# Changing a nanobody against dihydroneopterin aldolase

The surface the binder covered was a helical stretch of dihydroneopterin aldolase from Alphaproteobacteria, together with neighbouring strands and loops. It mixed acidic and basic side chains with patches of hydrocarbon. The binder was a nanobody, with three variable loops (CDR1 to CDR3) on a supporting framework.

Target sequence: MSPSSVHGVRHILVSDLEFAMQIGAYHHEKGRMQRVRINLDLTVPDTPVDDHRLASVLDYCALVDRIRGHAVQGHVHLVETLAERIAALCLEDERVLHARIRVEKLEAIEDAAAAGVEIERRRG

Starting nanobody: EVQLVESGGGQVETGGSLRLSCQASGSTFSNYFMAWFRQRPGKEREFVATISGYGGETTYGSSVKGRFTISRDNAKSTVYLQMNSLKPEDTAVYYCYAQGQKRESWGQGTQVTVSS

This is the structural model for those sequences.
């Protein structure tokens, strides 16, 4: 039997995930919730999918809840720190080869829609 | 919009137990990330426990792990916090929390007082 070759990649996307958390480096930001927006683009091997088996694909709903769980555990000073933690969570699934993570504060600049960071991390 | 109502708070002696309940309105409760937070006197609000809407994974704050248990009953749209081996340091207002994509909801809180 020829192996089911992983010749390509599949992108798992979570777009515009929004929730409130404690974030920010300035003193006036301590103790208050701010809205963040997160975008994920995860590269995984394009392996065969079994329509009747959820484990044949990455469970992005569970991943999102893990992200929420880590975000509410305490005040995060920098968006870079949150992005690093999210990338680490994404890479815990060995199928994730590369993770592109964007984290934006929606209330940081009065007349801007968002301000934040985008990072890319790869396995290895 | 989700409305959250906590109950089960009260006064208890050190070493005692309480069970908090949070009733949520809405038929989509099973999808909601749920949590308990608390605000101790003079402190900022802090997380206590979380429970995923997908698969039921739970997490706990280090000061309560092993003593508190979060659970949910999706048929009753209710999340619980079982608090055992209570300490005076657990005295706080406890808040139920639900988070969706575009909105989060807080309950009004229930007071837990642990006497020495």
């Amino acid at each position: 039997m020829s192996p089911s070759s992983v010749h390509g990649v599949r992108h798992i996307l979570v777009s515009d995930l929004e929730f409130a958390m404690q974030i920010g480096a300035y003193h006036h930001e301590k103790g208050r919730m701010q809205r963040v927006r997160i975008n994920l683009d995860l590269t995984v091997p394009d392996t065969p999918v079994d329509d009747h088996r959820l484990a044949s694909v990455l469970d992005y709903c569970a991943l999102v809840d893990r992200i929420r769980g880590h975000a509410v555990q305490g005040h995060v000073h920098l968006v870079e720190t949150l992005a690093e933690r999210i990338a680490a969570l994404c890479l815990e699934d060995e199928r994730v080869l590369h993770a592109r993570i964007r984290v934006e504060k929606l209330e940081a600049i009065e007349d801007a829609a968002a301000a934040g960071v985008e990072i890319e991390r790869r396995r290895g | 919009e989700v409305q959250l109502v906590e109950s089960g708070g009260g006064q208890v002696e050190t070493g005692g137990s309480l069970r908090l309940s949070c009733q949520a309105s809405g038929s989509t409760f099973s999808n909601y990330f749920m949590a308990w937070f608390r605000q101790r006197p003079g402190k900022e609000r802090e997380f206590v426990a979380t429970i995923s809407g997908y698969g039921g994974e739970t997490t706990y704050g280090s000061s309560v792990k092993g003593r508190f248990t979060i659970s949910r009953d999706n048929a009753k749209s209710t999340v619980y916090l079982q608090m055992n081996s209570l300490k005076p340091e657990d005295t706080a207002v406890y808040y139920c929390y639900a988070q969706g994509q575009k909105r989060e909801s807080w309950g009004q809180g229930t007071q837990v007082t642990v006497s020495s």

Residues are numbered sequentially along each chain, without an antibody numbering scheme. All structures were computed, as was every verdict on whether a change helped, hurt or preserved binding; nothing was measured.

At the outset, the binder's CDR1 and CDR2 lay along the target helix bearing D65, R66, R68 and V72, while CDR3 reached the target's strand residues F19 and R35. Each candidate was built on the current lead, the best design so far, and compared with it.

## Y54L + G100Q

With Y54L + G100Q, the modelled interaction got weaker. In CDR2, leucine still rested on the target's C61 and made a backbone hydrogen bond to D65, but lacked tyrosine's packing against D65. The binder's S52 also lost its hydrogen bond to D65, and Q100 in CDR3 found no lasting partner.

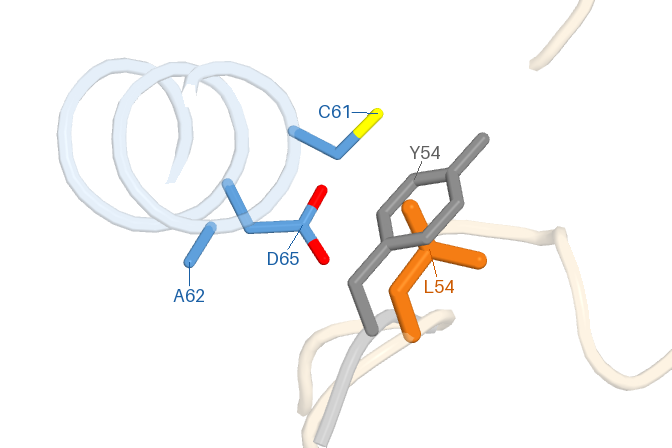
Y54L beside the target's C61, A62 and D65, with the old side chain gray, the new one orange and target residues blue. In every panel, a dashed line is a polar contact in that particular model; a bond that most other predictions lack is treated as absent in the text.

## F33I

F33I weakened the modelled interaction. Phenylalanine in CDR1 had spread across the target's D65, R68, G69 and V72, whereas isoleucine reached only R68. Isoleucine branches close to the backbone, a shape that may have fitted this helix poorly.

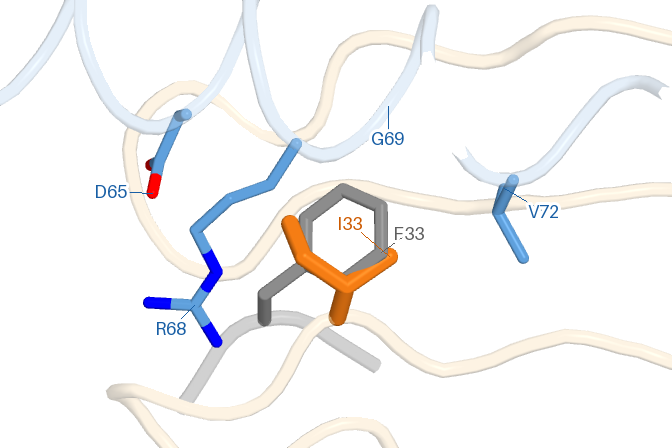
F33I with the target's D65, R68, G69 and V72.

## G100V + E104Y

The CDR3 pair G100V + E104Y also gave a weaker modelled interaction. The binder's E104 had formed a salt bridge with the target's R35, which neutral tyrosine cannot do, and G100 had grazed R68. The candidate could not be placed reliably on the target, so its new contacts were unknown.

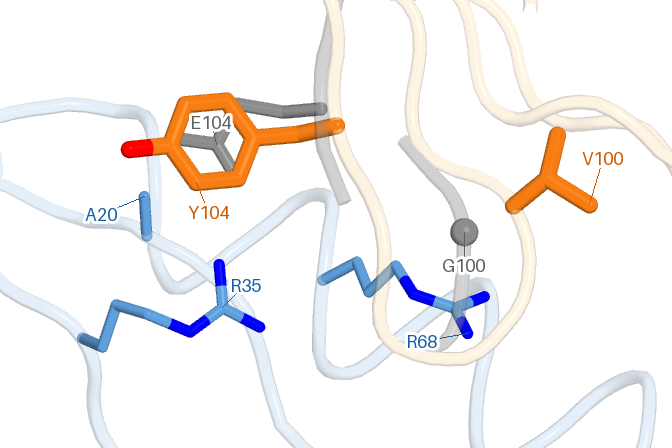
G100V + E104Y with the target's A20, R35 and R68.

## T59H + Q99F

T59H + Q99F made the modelled interaction much weaker. Beforehand, T59 in CDR2 had only brushed the target's Q73, while Q99 in CDR3 lay against F19 and R68. A rigid ring may not have fitted where flexible glutamine did, but no dependable arrangement emerged to show this.

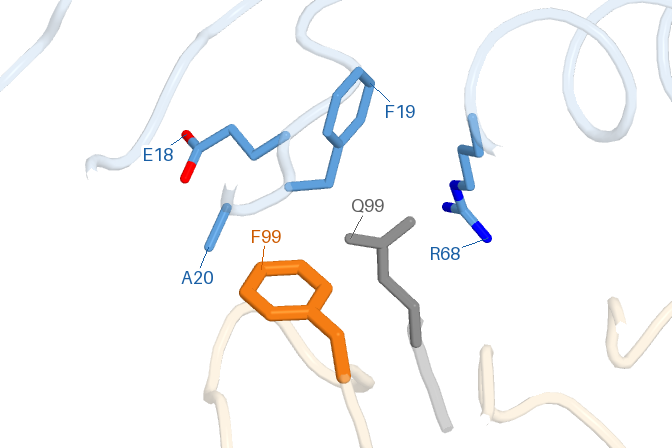
Q99F with the target's E18, F19, A20 and R68.

## E57D + T59Y

E57D + T59Y left the modelled interaction essentially unchanged. Aspartate, one carbon shorter than glutamate, gave up CDR2's salt bridge to the target's R66, and the new tyrosine merely skimmed R66 and Q73. Either the bridge mattered little or something offset its loss.

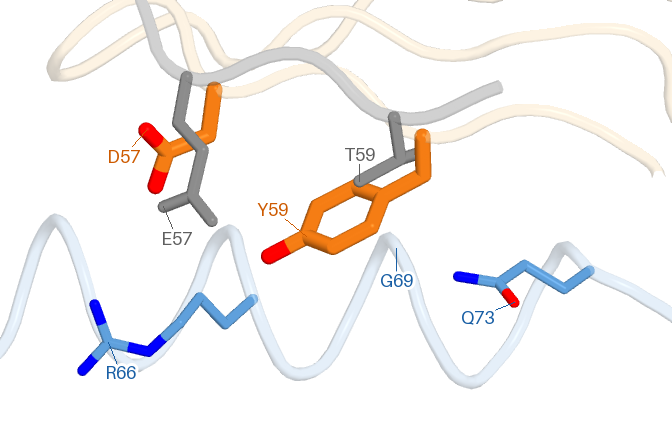
E57D + T59Y with the target's R66, G69 and Q73.

## Y97H + Q101M

After Y97H + Q101M, the modelled interaction was weaker. In CDR3, Y97 had just grazed the target's A20, and Q101 had no consistent partner. With the candidate's placement uncertain, contacts could not explain the decline.

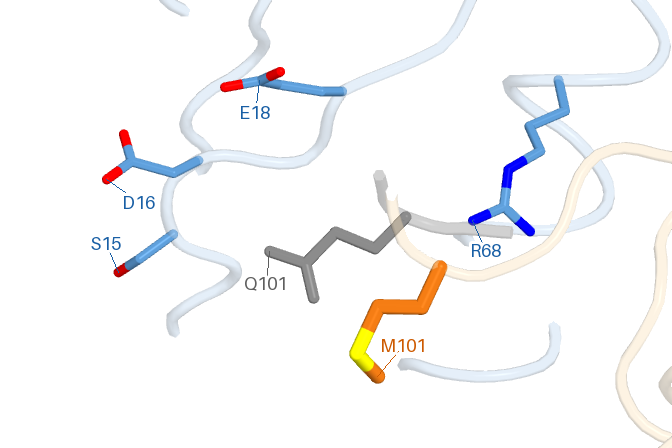
Q101M with the target's S15, D16, E18 and R68.

## G55L

G55L made the modelled interaction stronger and became the current lead. Glycine at this CDR2 position had held no steady contact. Leucine settled against the target's A62, D65 and R66, and its backbone hydrogen-bonded to D65. The neighbouring binder residue Y54 also gained a hydrogen bond to the target's D59.

Even charged side chains have hydrocarbon stems, and covering these along with the alanine probably explained part of the gain.

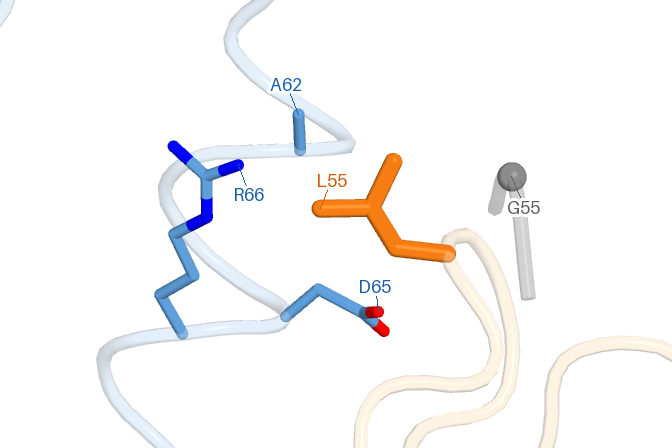
G55L with the target's A62, D65 and R66.

## S52T + T59Y

The modelled interaction grew stronger with S52T + T59Y, and both CDR2 changes entered the current lead. Threonine preserved serine's hydrogen bond to the target's D65. Tyrosine extended a contact with Q73 across G69 and H70, plausibly because glycine leaves room for a ring to lie against a helix. T59Y had brought no gain alongside E57D, so its setting seemed to matter.

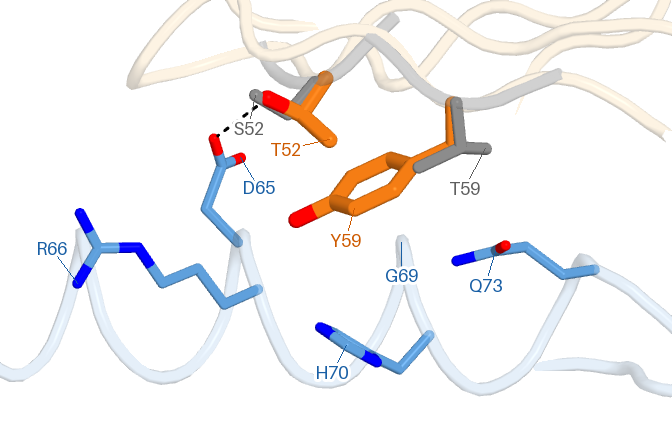
S52T + T59Y with the target's D65, R66, G69, H70 and Q73.

## Y54H + Y97F

Y54H + Y97F produced a weaker modelled interaction. Histidine retained contact with the target's C61, A62 and D65 but no longer reached D59, while phenylalanine lay on M33 as Y97 had. The lost D59 hydrogen bond was a possible cause, though CDR3 also lost bonds to the target's R68 and A20.

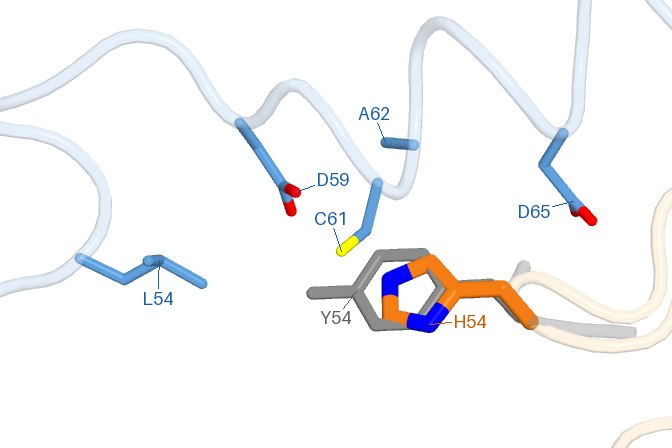
Y54H with the target's L54, D59, C61, A62 and D65.

## E57Y

With E57Y, the modelled interaction held about level. Tyrosine traded the salt bridge with the target's R66 for packing on D65 and R66, and the binder's Y54 let go of D59. A charge at binder position 57 thus appeared dispensable. The current lead kept glutamate.

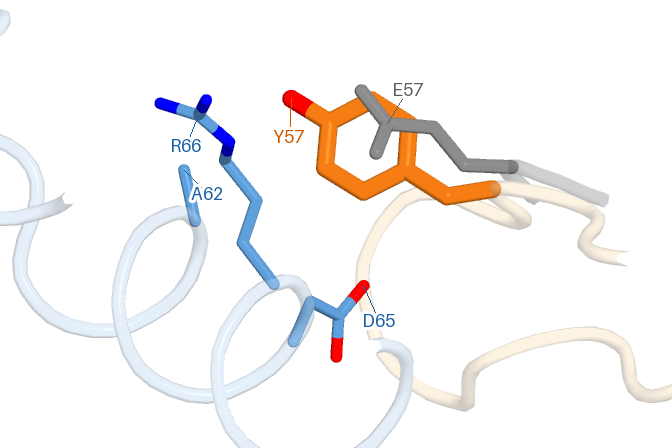
E57Y with the target's A62, D65 and R66.

## T52S + G53A

T52S + G53A made little difference to the modelled interaction and was not retained. Serine still hydrogen-bonded to the target's D65, and alanine kept glycine's backbone bond to it. This hinted that tyrosine had supplied more of the earlier S52T + T59Y gain.

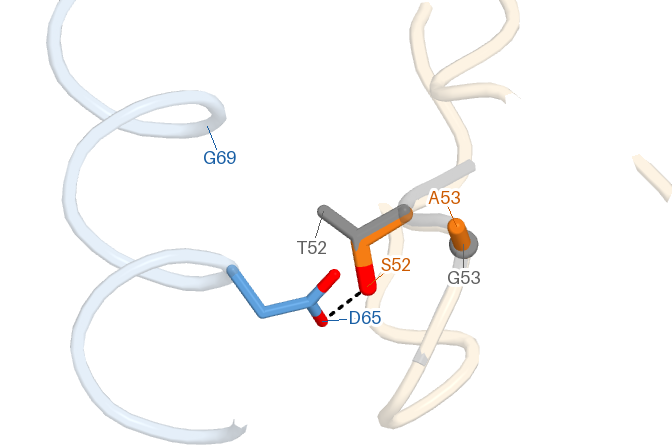
T52S + G53A with the target's D65 and G69.

## Y97D

Y97D alone left the modelled interaction far weaker. Tyrosine had rested on the target's M33, whereas aspartate made no stable contact, and the binder's Q99 lost its hydrogen bond to the backbone of the target's A20. A short, charged side chain was probably a poor neighbour for oily methionine.

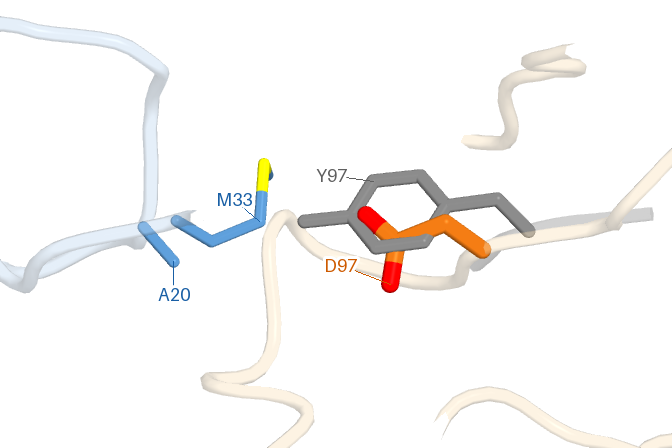
Y97D with the target's A20 and M33.

## T52S + Y97H

The modelled interaction stayed about the same with T52S + Y97H, so the current lead stood. Serine again held the target's D65. Histidine scarcely reached M33, but the binder's framework F37 moved onto it. F37 had done so with Y97D too, suggesting that aspartate's cost went beyond lost packing.

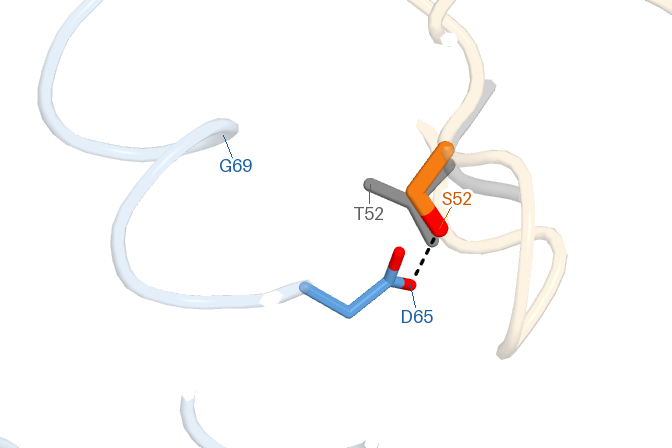
T52S with the target's D65 and G69.

## F33Y + G56A

F33Y + G56A gave a weaker modelled interaction. Tyrosine kept the target's R68 and V72 but left G69, and alanine, like glycine before it, only brushed D65. The binder's F37 and T50 both came off V72, so disturbed packing around that valine may have been responsible.

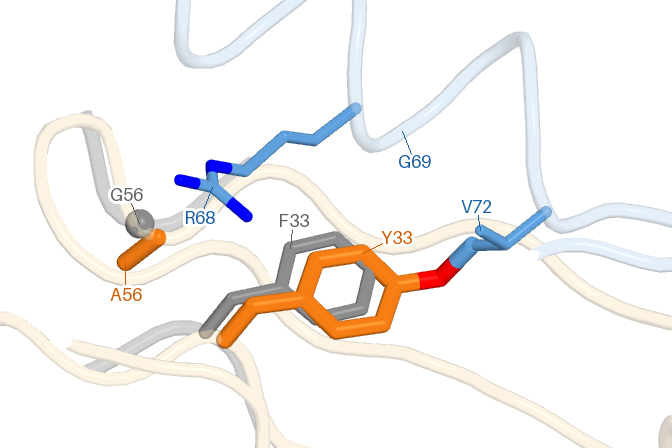
F33Y + G56A with the target's R68, G69 and V72.

## Y54R + L55D

Y54R + L55D weakened the modelled interaction sharply. Arginine formed a salt bridge with the target's D59, and aspartate formed one with R66, but their predecessors' packing on A62 and D65 vanished. The binder's T52 and G53 also lost their hydrogen bonds to D65. Surface salt bridges compete with water and apparently could not repay these losses.

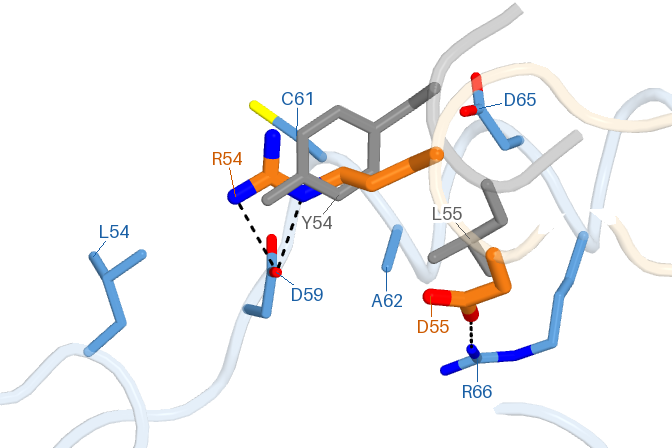
Y54R + L55D with the target's L54, D59, C61, A62, D65 and R66.

## T52I

Under T52I, the modelled interaction became much weaker. Isoleucine still touched the target's D65 but had no hydroxyl to offer it, and the backbone bond from the binder's G53 disappeared too. Since serine and threonine both served here, a small hydrogen-bond donor seemed to be what the site needed.

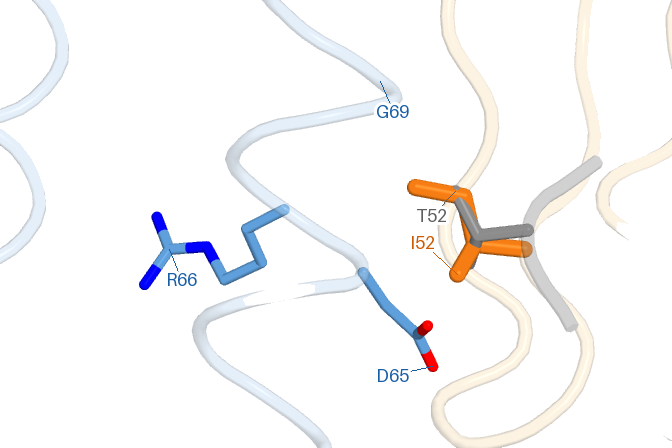
T52I with the target's D65, R66 and G69.

## E57T + Y59K

E57T + Y59K brought a far weaker modelled interaction. Threonine lost glutamate's hold on the target's R66, as did the binder's nearby L55. Lysine kept G69 and Q73 but missed H70. Earlier candidates had tolerated losing the salt bridge, so the missing ring or the wider loss of packing was the likelier cause.

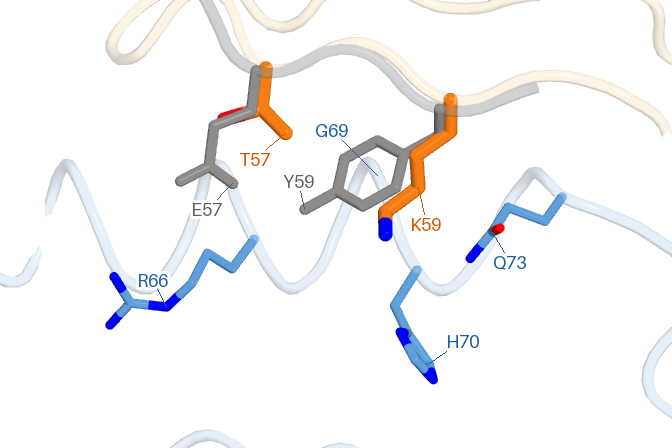
E57T + Y59K with the target's R66, G69, H70 and Q73.

## F33L + G53S

F33L + G53S strengthened the modelled interaction and became the current lead. Leucine gave up the target's G69 but, unlike isoleucine earlier, held both R68 and V72. Serine kept the backbone bond to D65. In CDR3, Q99 packed against the target's R68 and Q101 gained a backbone bond to R35, while bonds to A20 were lost. These contacts did not clearly explain the gain, and neither change was tried alone.

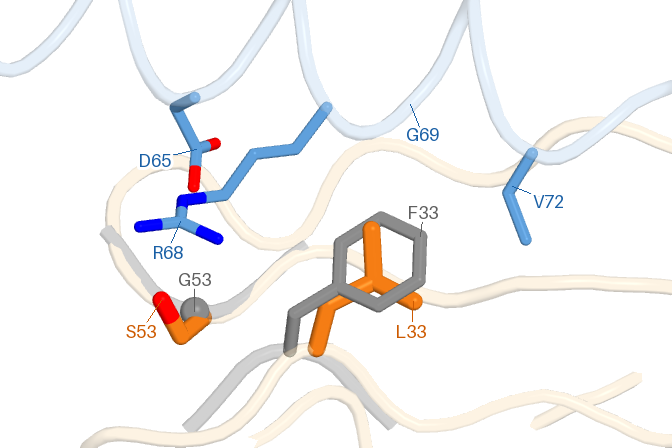
F33L + G53S with the target's D65, R68, G69 and V72.

## The resulting design

The best design carried F33L + S52T + G53S + G55L + T59Y. Its modelled interaction was far stronger than the starting nanobody's, and its interface was predicted with confidence.

Final nanobody: EVQLVESGGGQVETGGSLRLSCQASGSTFSNYLMAWFRQRPGKEREFVATITSYLGETYYGSSVKGRFTISRDNAKSTVYLQMNSLKPEDTAVYYCYAQGQKRESWGQGTQVTVSS

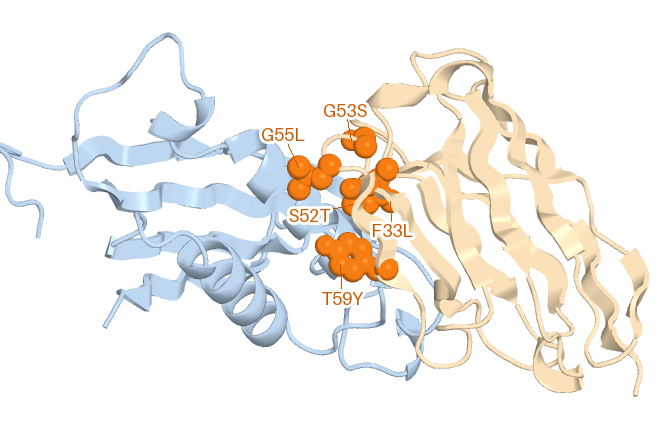
The whole final complex, with the target pale blue, the binder pale orange and side chains that differ from the start as orange spheres.

## What this target wants from a binder

The predictions favored a CDR2 wrapped around the target's D65, with serine or threonine at binder position 52 and backbone hydrogen bonds from positions 53 to 55. Small residues suited position 53. Tyrosine at 54 reached the target's D59, leucine at 55 covered A62 and R66, and tyrosine at 59 lay over G69, H70 and Q73. Position 57 accepted either glutamate or tyrosine.

The target's V72 drew hydrophobic packing from the binder's L33, F37 and F47, and its M33 from F37, Y97 and W106. The binder's Q99 rested on the target's F19 and R68.

The predictions disfavored isoleucine at binder positions 33 and 52 and aspartate at 97. Less certainly, because the changes came in pairs, they argued against replacing Y54 or Q99, putting lysine at 59, or trading the packing at 54 and 55 for salt bridges.